The target was an RNA-binding S4 domain-containing protein from Bacteroidota.

Target sequence: MAENVRVDKWLWAVRIYKTRSQATDACRKGHISIGDLPVKPSRIVHAGETVKVRKDQVVRSFKVVKLAEKRMSAKFVLDFLEDVTPPEEREIIEMQKNMRWITREKGTGRPTKKDRRDLDEFFDF

Starting nanobody, numbered sequentially along the chain: QLQLVESGGGLVQAGGSMRLSCAASRNFVITISGWHRQAPGKQRELVAKIIGSRTDYADSVKGRFTISRDNTKNTVYLQMNSLKVEDTAVYYCAAEVDVIDDLYWGQGTQVTVSS

Structure prediction before any mutation:
Amino acid sequence: MAENVRVDKWLWAVRIYKTRSQATDACRKGHISIGDLPVKPSRIVHAGETVKVRKDQVVRSFKVVKLAEKRMSAKFVLDFLEDVTPPEEREIIEMQKNMRWITREKGTGRPTKKDRRDLDEFFDF
Amino acid sequence: QLQLVESGGGLVQAGGSMRLSCAASRNFVITISGWHRQAPGKQRELVAKIIGSRTDYADSVKGRFTISRDNTKNTVYLQMNSLKVEDTAVYYCAAEVDVIDDLYWGQGTQVTVSS
């Protein structure tokens, strides 16, 4: 293998977790699995493996396309993984986003502009 | 890198119809899709958006335009009916990708409505 990359480091490198510590803690809590087995943070990950990530009450599935040891810019992430999340979990993700949109429409006190994500503004009329 | 590719634009007479397509080059989860347009000398504006099964439209296109998504083809469409000269613009698709909460844009496709 040209490179030995721990699963916790890879998860951080591709921005699934914001910090190394959050990625490590997720592994220790059993939220990260490969081959339906929870993995230790030190588990070496290989291209072609599927990493399941339980986060925000949804289980996302990512096929490893490329290994990385350094945290990358968001625009490169999709070159390193393939999102293979099953349809039923995709529906939950879409529902959570839709509920956020509905909540914004019904709220009398909008969050401050700092609390509102900049991306949502591109989808406001 | 992820690419959004628009197609289906071109020249059409007023009162006509046209369908735009926006295909993603990679398989991923898109949470929000939308179409924007930019007419000559004007600011880019949101025309339509879709989140799951919910759709919404700019007032200027309601009842004439329909946004839809085919998850099996990872493609978003904009059906434009009863086209007017003022609909002439470059149309851009946009998508928010779940994993990274980042916004992606297509390159744009020209729609020209002649009287």

All structures and binding effects here were predicted computationally, and none was measured.

## Step 1: I51E

Ile51, in the binder's CDR2, rested against target residues Lys97, Asn98 and Trp101. With glutamate there, predicted affinity fell sharply. No reliable complex emerged, though a charge beside the Trp101 ring may have been costly to bury. The starting design remained the incumbent.

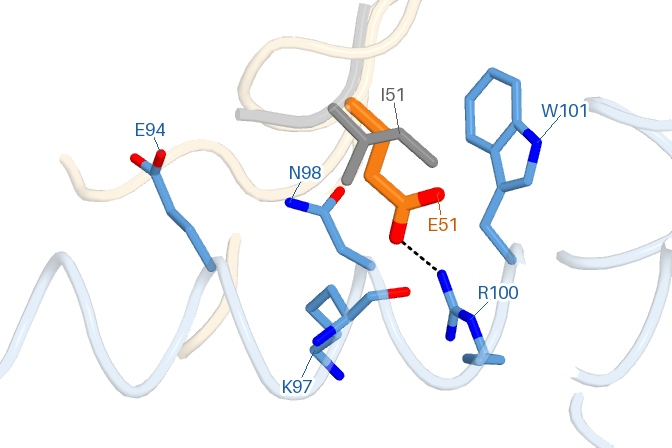
I51E near Lys97, Asn98 and Trp101, with the old side chain gray, the new one orange and target residues blue. The close-ups each come from a single predicted structure, whose polar contacts are dashed; the text counts only contacts that most of the models share.

## Step 2: G34N and Y104W

Gly34 in CDR1 grazed target Phe123, while Tyr104 in CDR3 leaned on target Leu78. The pair scored below the incumbent. Both mutations added bulk, but the binding geometry was too uncertain to blame either.

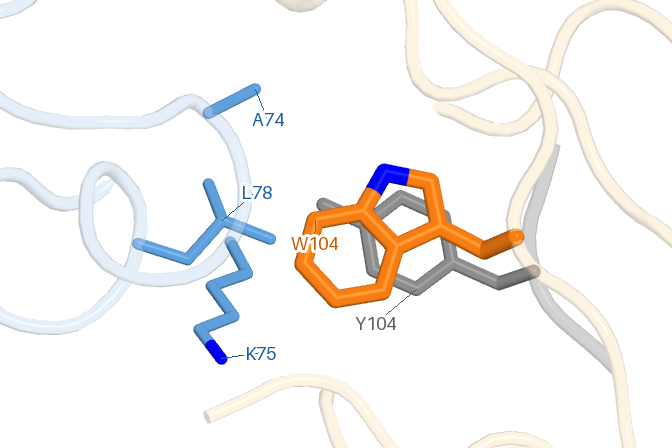
Y104W beside target Ala74, Lys75 and Leu78.

## Step 3: A94F and D98L

In CDR3, Ala94 touched target Phe123, and Asp98 formed a salt bridge with target Arg60, near Asp83 and Ile93. These mutations were predicted to weaken binding. Leu98 still reached Arg60 and Ile93 but could not pair charges, and Phe94 only brushed target Phe122 and Phe123. A salt bridge had apparently been traded for little new packing.

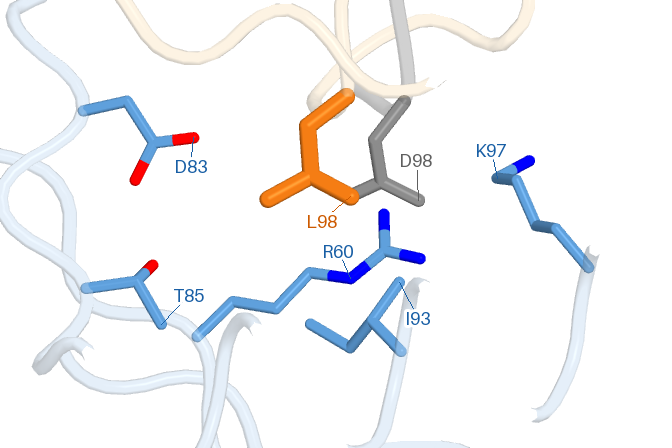
D98L among target Arg60, Asp83 and Ile93.

## Step 4: D56V and A58F

Asp56 and Ala58 in CDR2 both lay against target Phe125, with Asp56 also near the like-charged target Glu105. The variant scored far below the incumbent and could not be placed reliably. Crowding around Phe125 may have outweighed any relief from repulsion.

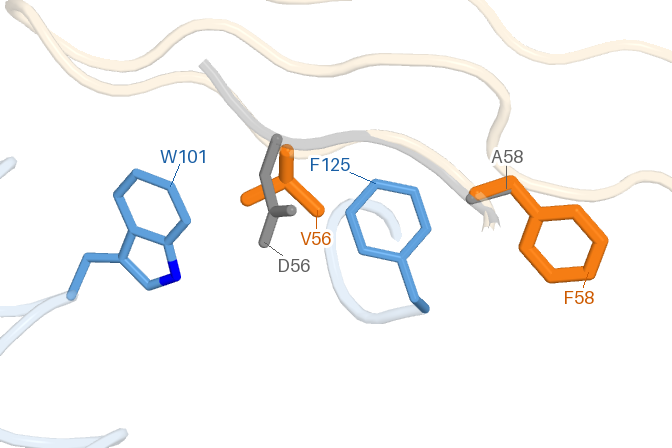
D56V and A58F laid onto the earlier design's pose, with target Trp101 and Phe125.

## Step 5: Y57D and D101V

Tyr57 in CDR2 hardly reached target Phe125, whereas Asp101 in CDR3 made a salt bridge with target Arg117. Predicted affinity rose, and both mutations entered the incumbent. Asp57 stayed at the edge of Phe125 and Val101 only skimmed target Leu119, so the contacts did not explain the gain.

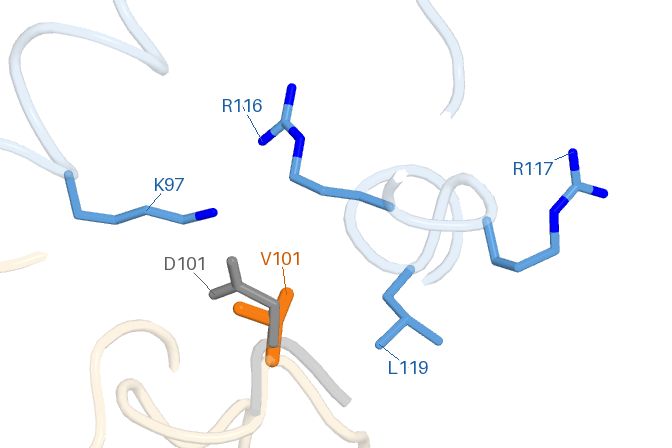
D101V near target Lys97, Arg117 and Leu119.

## Step 6: F28I and V99S

Phe28 in CDR1 covered target Leu78, Leu81, Glu82 and Asp83, and Val99 in CDR3 met target Phe62. A large fall in predicted affinity followed, with no dependable pose. Removing a ring and making a hydrophobic position polar probably cost packing, in unknown shares.

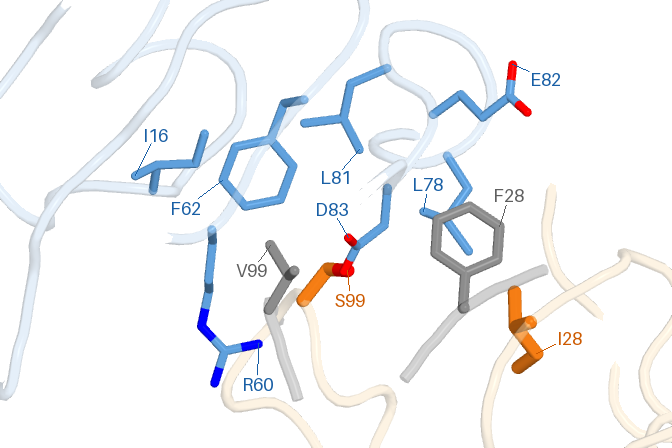
F28I and V99S with target Phe62, Leu78, Leu81 and Asp83.

## Step 7: I100L and L103V

In CDR3, Ile100 contacted target Ala74, Val77 and Leu78, and Leu103 contacted target Leu119, Phe122 and Phe123. Predicted affinity was essentially unchanged, and the incumbent stayed. Leu100 lost only Ala74 and Val103 kept the same partners, suggesting that these patches tolerated modest aliphatic swaps.

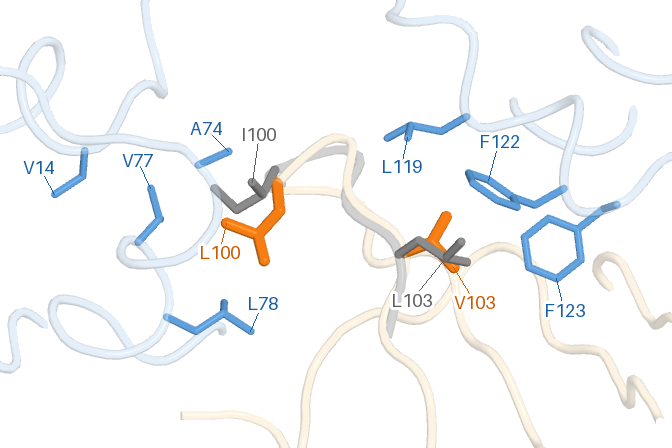
I100L and L103V with target Val77, Leu78, Leu119, Phe122 and Phe123.

## Step 8: E96W

Glu96 in CDR3 formed a salt bridge with target Lys97 but also sat near the negative target Asp120. Tryptophan was predicted to weaken binding greatly. No trustworthy pose was found, but in this background the mutation may have left Lys97 without an acidic partner.

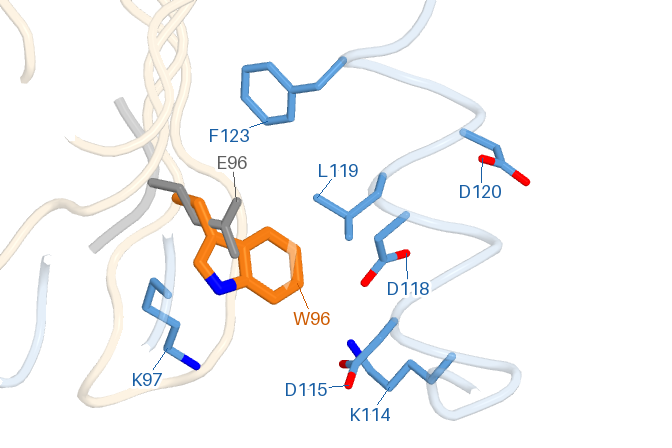
E96W among target Lys97, Asp118, Leu119 and Asp120.

## Step 9: I32V and E96L

Ile32 in CDR1 touched target Lys97, Trp101 and Phe123, and binder Glu96 paired with the same lysine. Replacing both lowered predicted affinity. Val32 kept the aromatic contacts and Leu96 found target Leu119, but neither engaged Lys97, a plausible source of the loss.

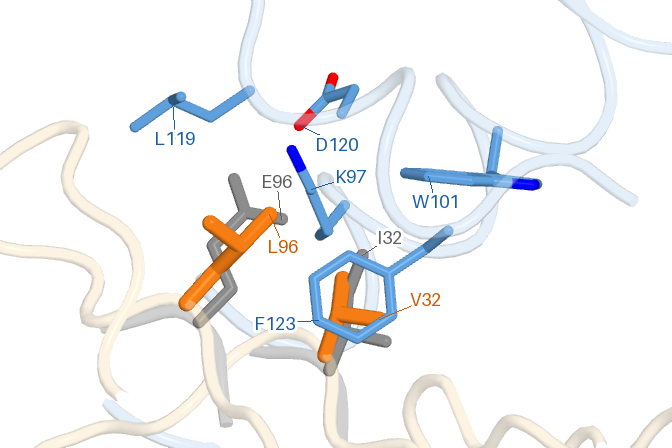
I32V and E96L with target Lys97, Trp101, Leu119 and Phe123.

## Step 10: S33G and G52I

Ser33 in CDR1 made only glancing contact with target Phe123, as did Gly52 in CDR2 with target Glu94. Predicted affinity fell steeply. Ile52 settled against target Glu94 and Asn98, but binder Arg26 lost its hydrogen bonds to the target backbone. The extra bulk or the more flexible CDR1 may have unseated that loop.

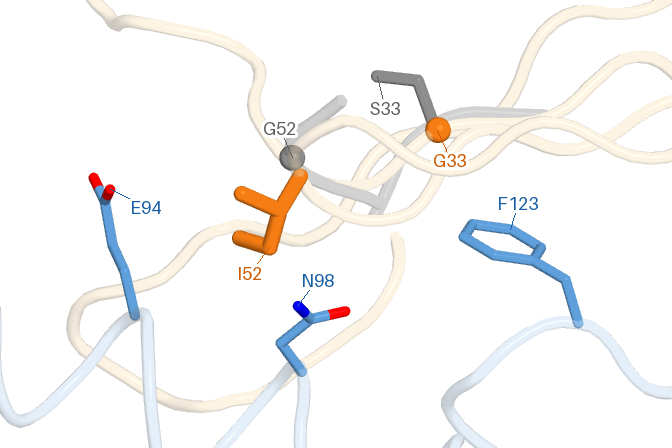
S33G and G52I near target Glu94, Asn98 and Phe123, with the old binder laid onto the new pose.

## Step 11: G34L and I100F

Binder Gly34 lay at the fringe of target Phe123, and Ile100 sat on target Ala74, Val77 and Leu78. This pair scored far below the incumbent. Leu34 reached target Phe122 and Phe123, while Phe100 lost Ala74. Binder Ile32 and His36 also lost packing against target Trp101 and Phe123, respectively, so the larger residues may have displaced their neighbors.

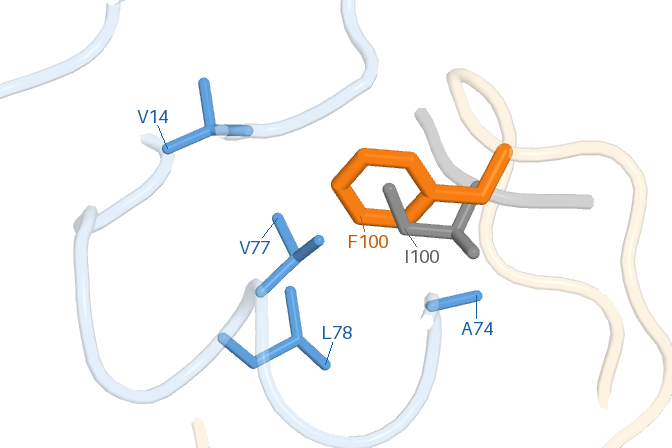
I100F beside target Ala74, Val77 and Leu78.

## Step 12: E96W and V101D

Binder Glu96 still paired with target Lys97, and Val101, here returned to its starting aspartate, scarcely touched target Leu119. The combination was predicted to strengthen binding and became the incumbent.

Trp96 lay against target Lys97, Asp118 and Leu119, while Asp101 took over the salt bridge to Lys97. This variant differed from that of step 8 only at position 101, so the tryptophan's success depended on that residue. The aspartate likely covered the charge, freeing position 96 for packing.

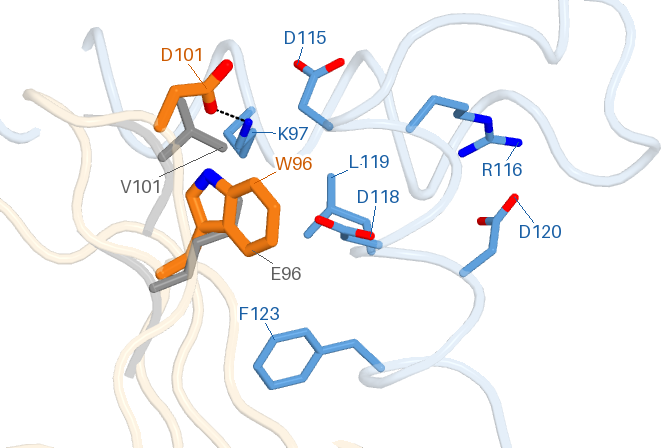
E96W and V101D with target Lys97, Asp118 and Leu119.

## Step 13: I51P and D98Y

Binder Ile51 now contacted target Asn98 and Trp101, and Asp98 held its salt bridge to target Arg60. Predicted affinity fell heavily, and the complex could not be modelled with confidence. Proline may have distorted CDR2, and tyrosine could not supply the charge that paired with Arg60.

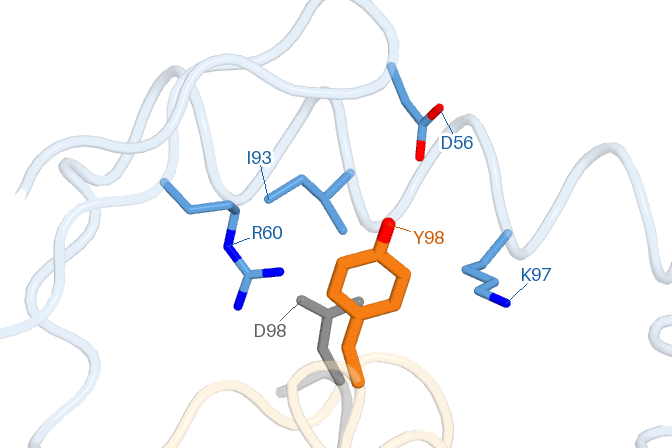
D98Y near target Arg60, Ile93 and Lys97.

## Step 14: V99Y

Val99 in CDR3 nestled against target Phe62 and Leu81. Tyrosine scored far below it. The ring reached target Ile16, Arg60, Phe62, Leu78 and Asp83, but binder Arg26 and Asn27 lost hydrogen bonds to the target. It was probably too large to fit without disturbing CDR1.

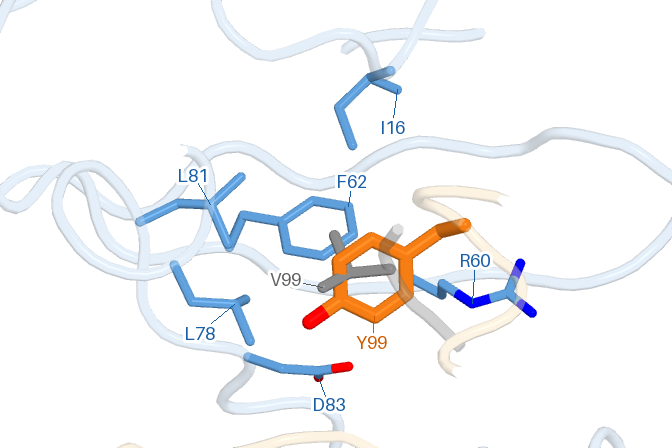
V99Y among target Ile16, Arg60, Phe62 and Leu81.

## Step 15: I51G

This mutation removed the CDR2 side chain lying on target Asn98 and Trp101. Predicted affinity rose, giving a new incumbent. Gly51 itself made little contact, but backbone hydrogen bonds appeared from binder Thr31 to target Asn98 and from Gly52 to target Glu94. Glycine may have allowed a closer backbone fit than isoleucine, glutamate or rigid proline could.

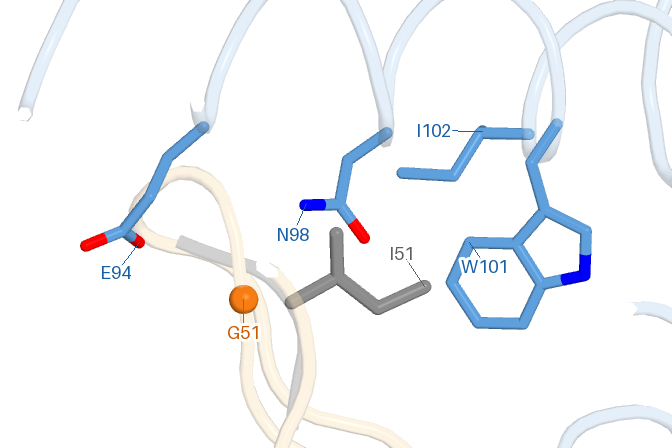
I51G beside target Glu94, Asn98 and Trp101.

## Step 16: I30K

Ile30 in CDR1 only brushed target Glu94. Lysine was predicted to weaken binding severely. It formed no salt bridge with Glu94, the binder shifted, and its Asn27 lost hydrogen bonds to target Arg90. The isoleucine may have mattered by supporting the loop's shape.

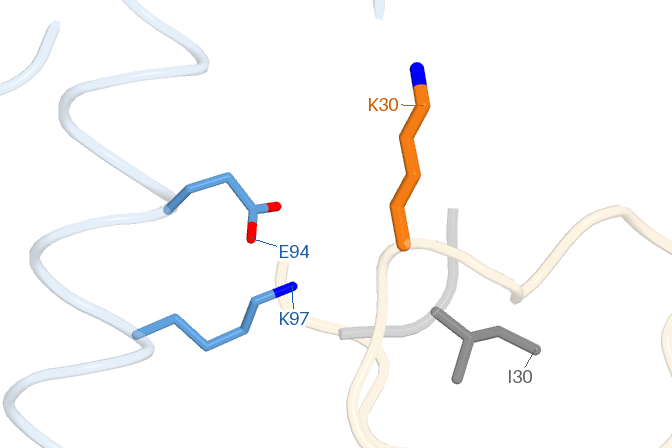
I30K near target Glu94 and Lys97, with the old binder laid onto the new pose.

## Step 17: K49W

Lys49 in CDR2 ran alongside target Trp101, Phe123 and Phe125 and hydrogen-bonded to the Phe123 backbone. The variant scored far below the incumbent. Trp49 met target Phe122 and Phe123 but gave up the hydrogen bond and the other rings. A slender chain with a polar tip seemed to suit this site better.

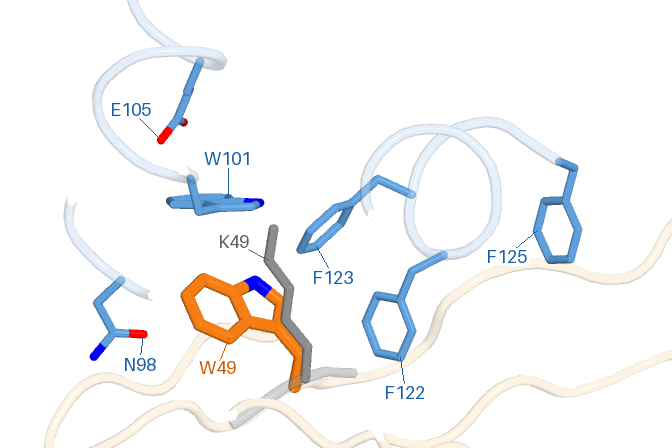
K49W among target Trp101, Phe122, Phe123 and Phe125.

## Step 18: F28H

Binder Phe28 covered target Leu78, Leu81 and Asp83, and its backbone bonded to target Arg90. With histidine, predicted affinity fell sharply. His28 retained only Leu78 and Asp83, and binder Arg26 lost its bonds to the target backbone. The smaller, more polar ring was probably a poor match for the leucines.

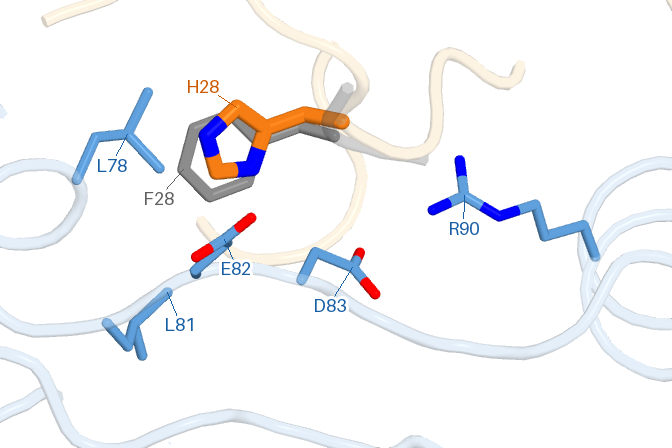
F28H beside target Leu78, Leu81, Asp83 and Arg90.

## What the predictions favored

The best design came from step 15. It carried I51G, Y57D and E96W and scored far above the start.

Final sequence: QLQLVESGGGLVQAGGSMRLSCAASRNFVITISGWHRQAPGKQRELVAKIGGSRTDDADSVKGRFTISRDNTKNTVYLQMNSLKVEDTAVYYCAAWVDVIDDLYWGQGTQVTVSS

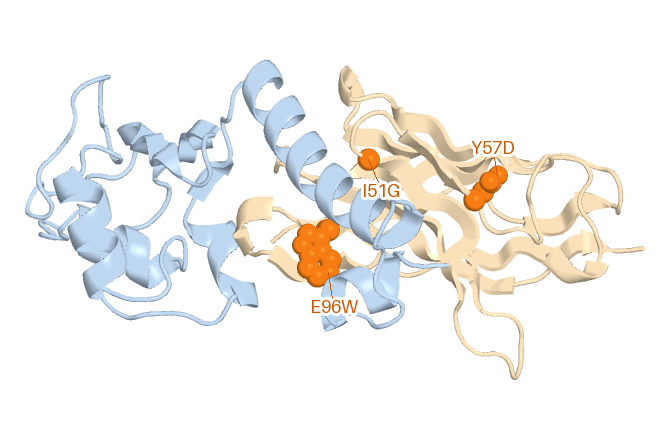
The final complex, with the target pale blue, the binder pale orange and side chains that differ from the start as orange spheres.

The predictions favored well-fitted side chains on two hydrophobic patches. Around target Phe62, Leu78 and Leu81, that meant phenylalanine at binder position 28, compact valine at 99 and an aliphatic residue at 100. Around target Leu119, Phe122, Phe123 and Phe125, it meant aliphatic residues at 32 and 103, with Lys49 reaching the target backbone.

They also favored acidic partners for target Arg60 and Lys97, supplied by binder Asp98 and Asp101. Trp96 did well only alongside Asp101, and glycine was the best residue tried at 51.

The changes to avoid were those that left these target charges unpaired, put lysine at binder position 30 or glutamate at 51, or forced large rings into 49 or 99. Extra local contacts repeatedly failed to raise predicted affinity when CDR1 lost its hydrogen bonds to the target.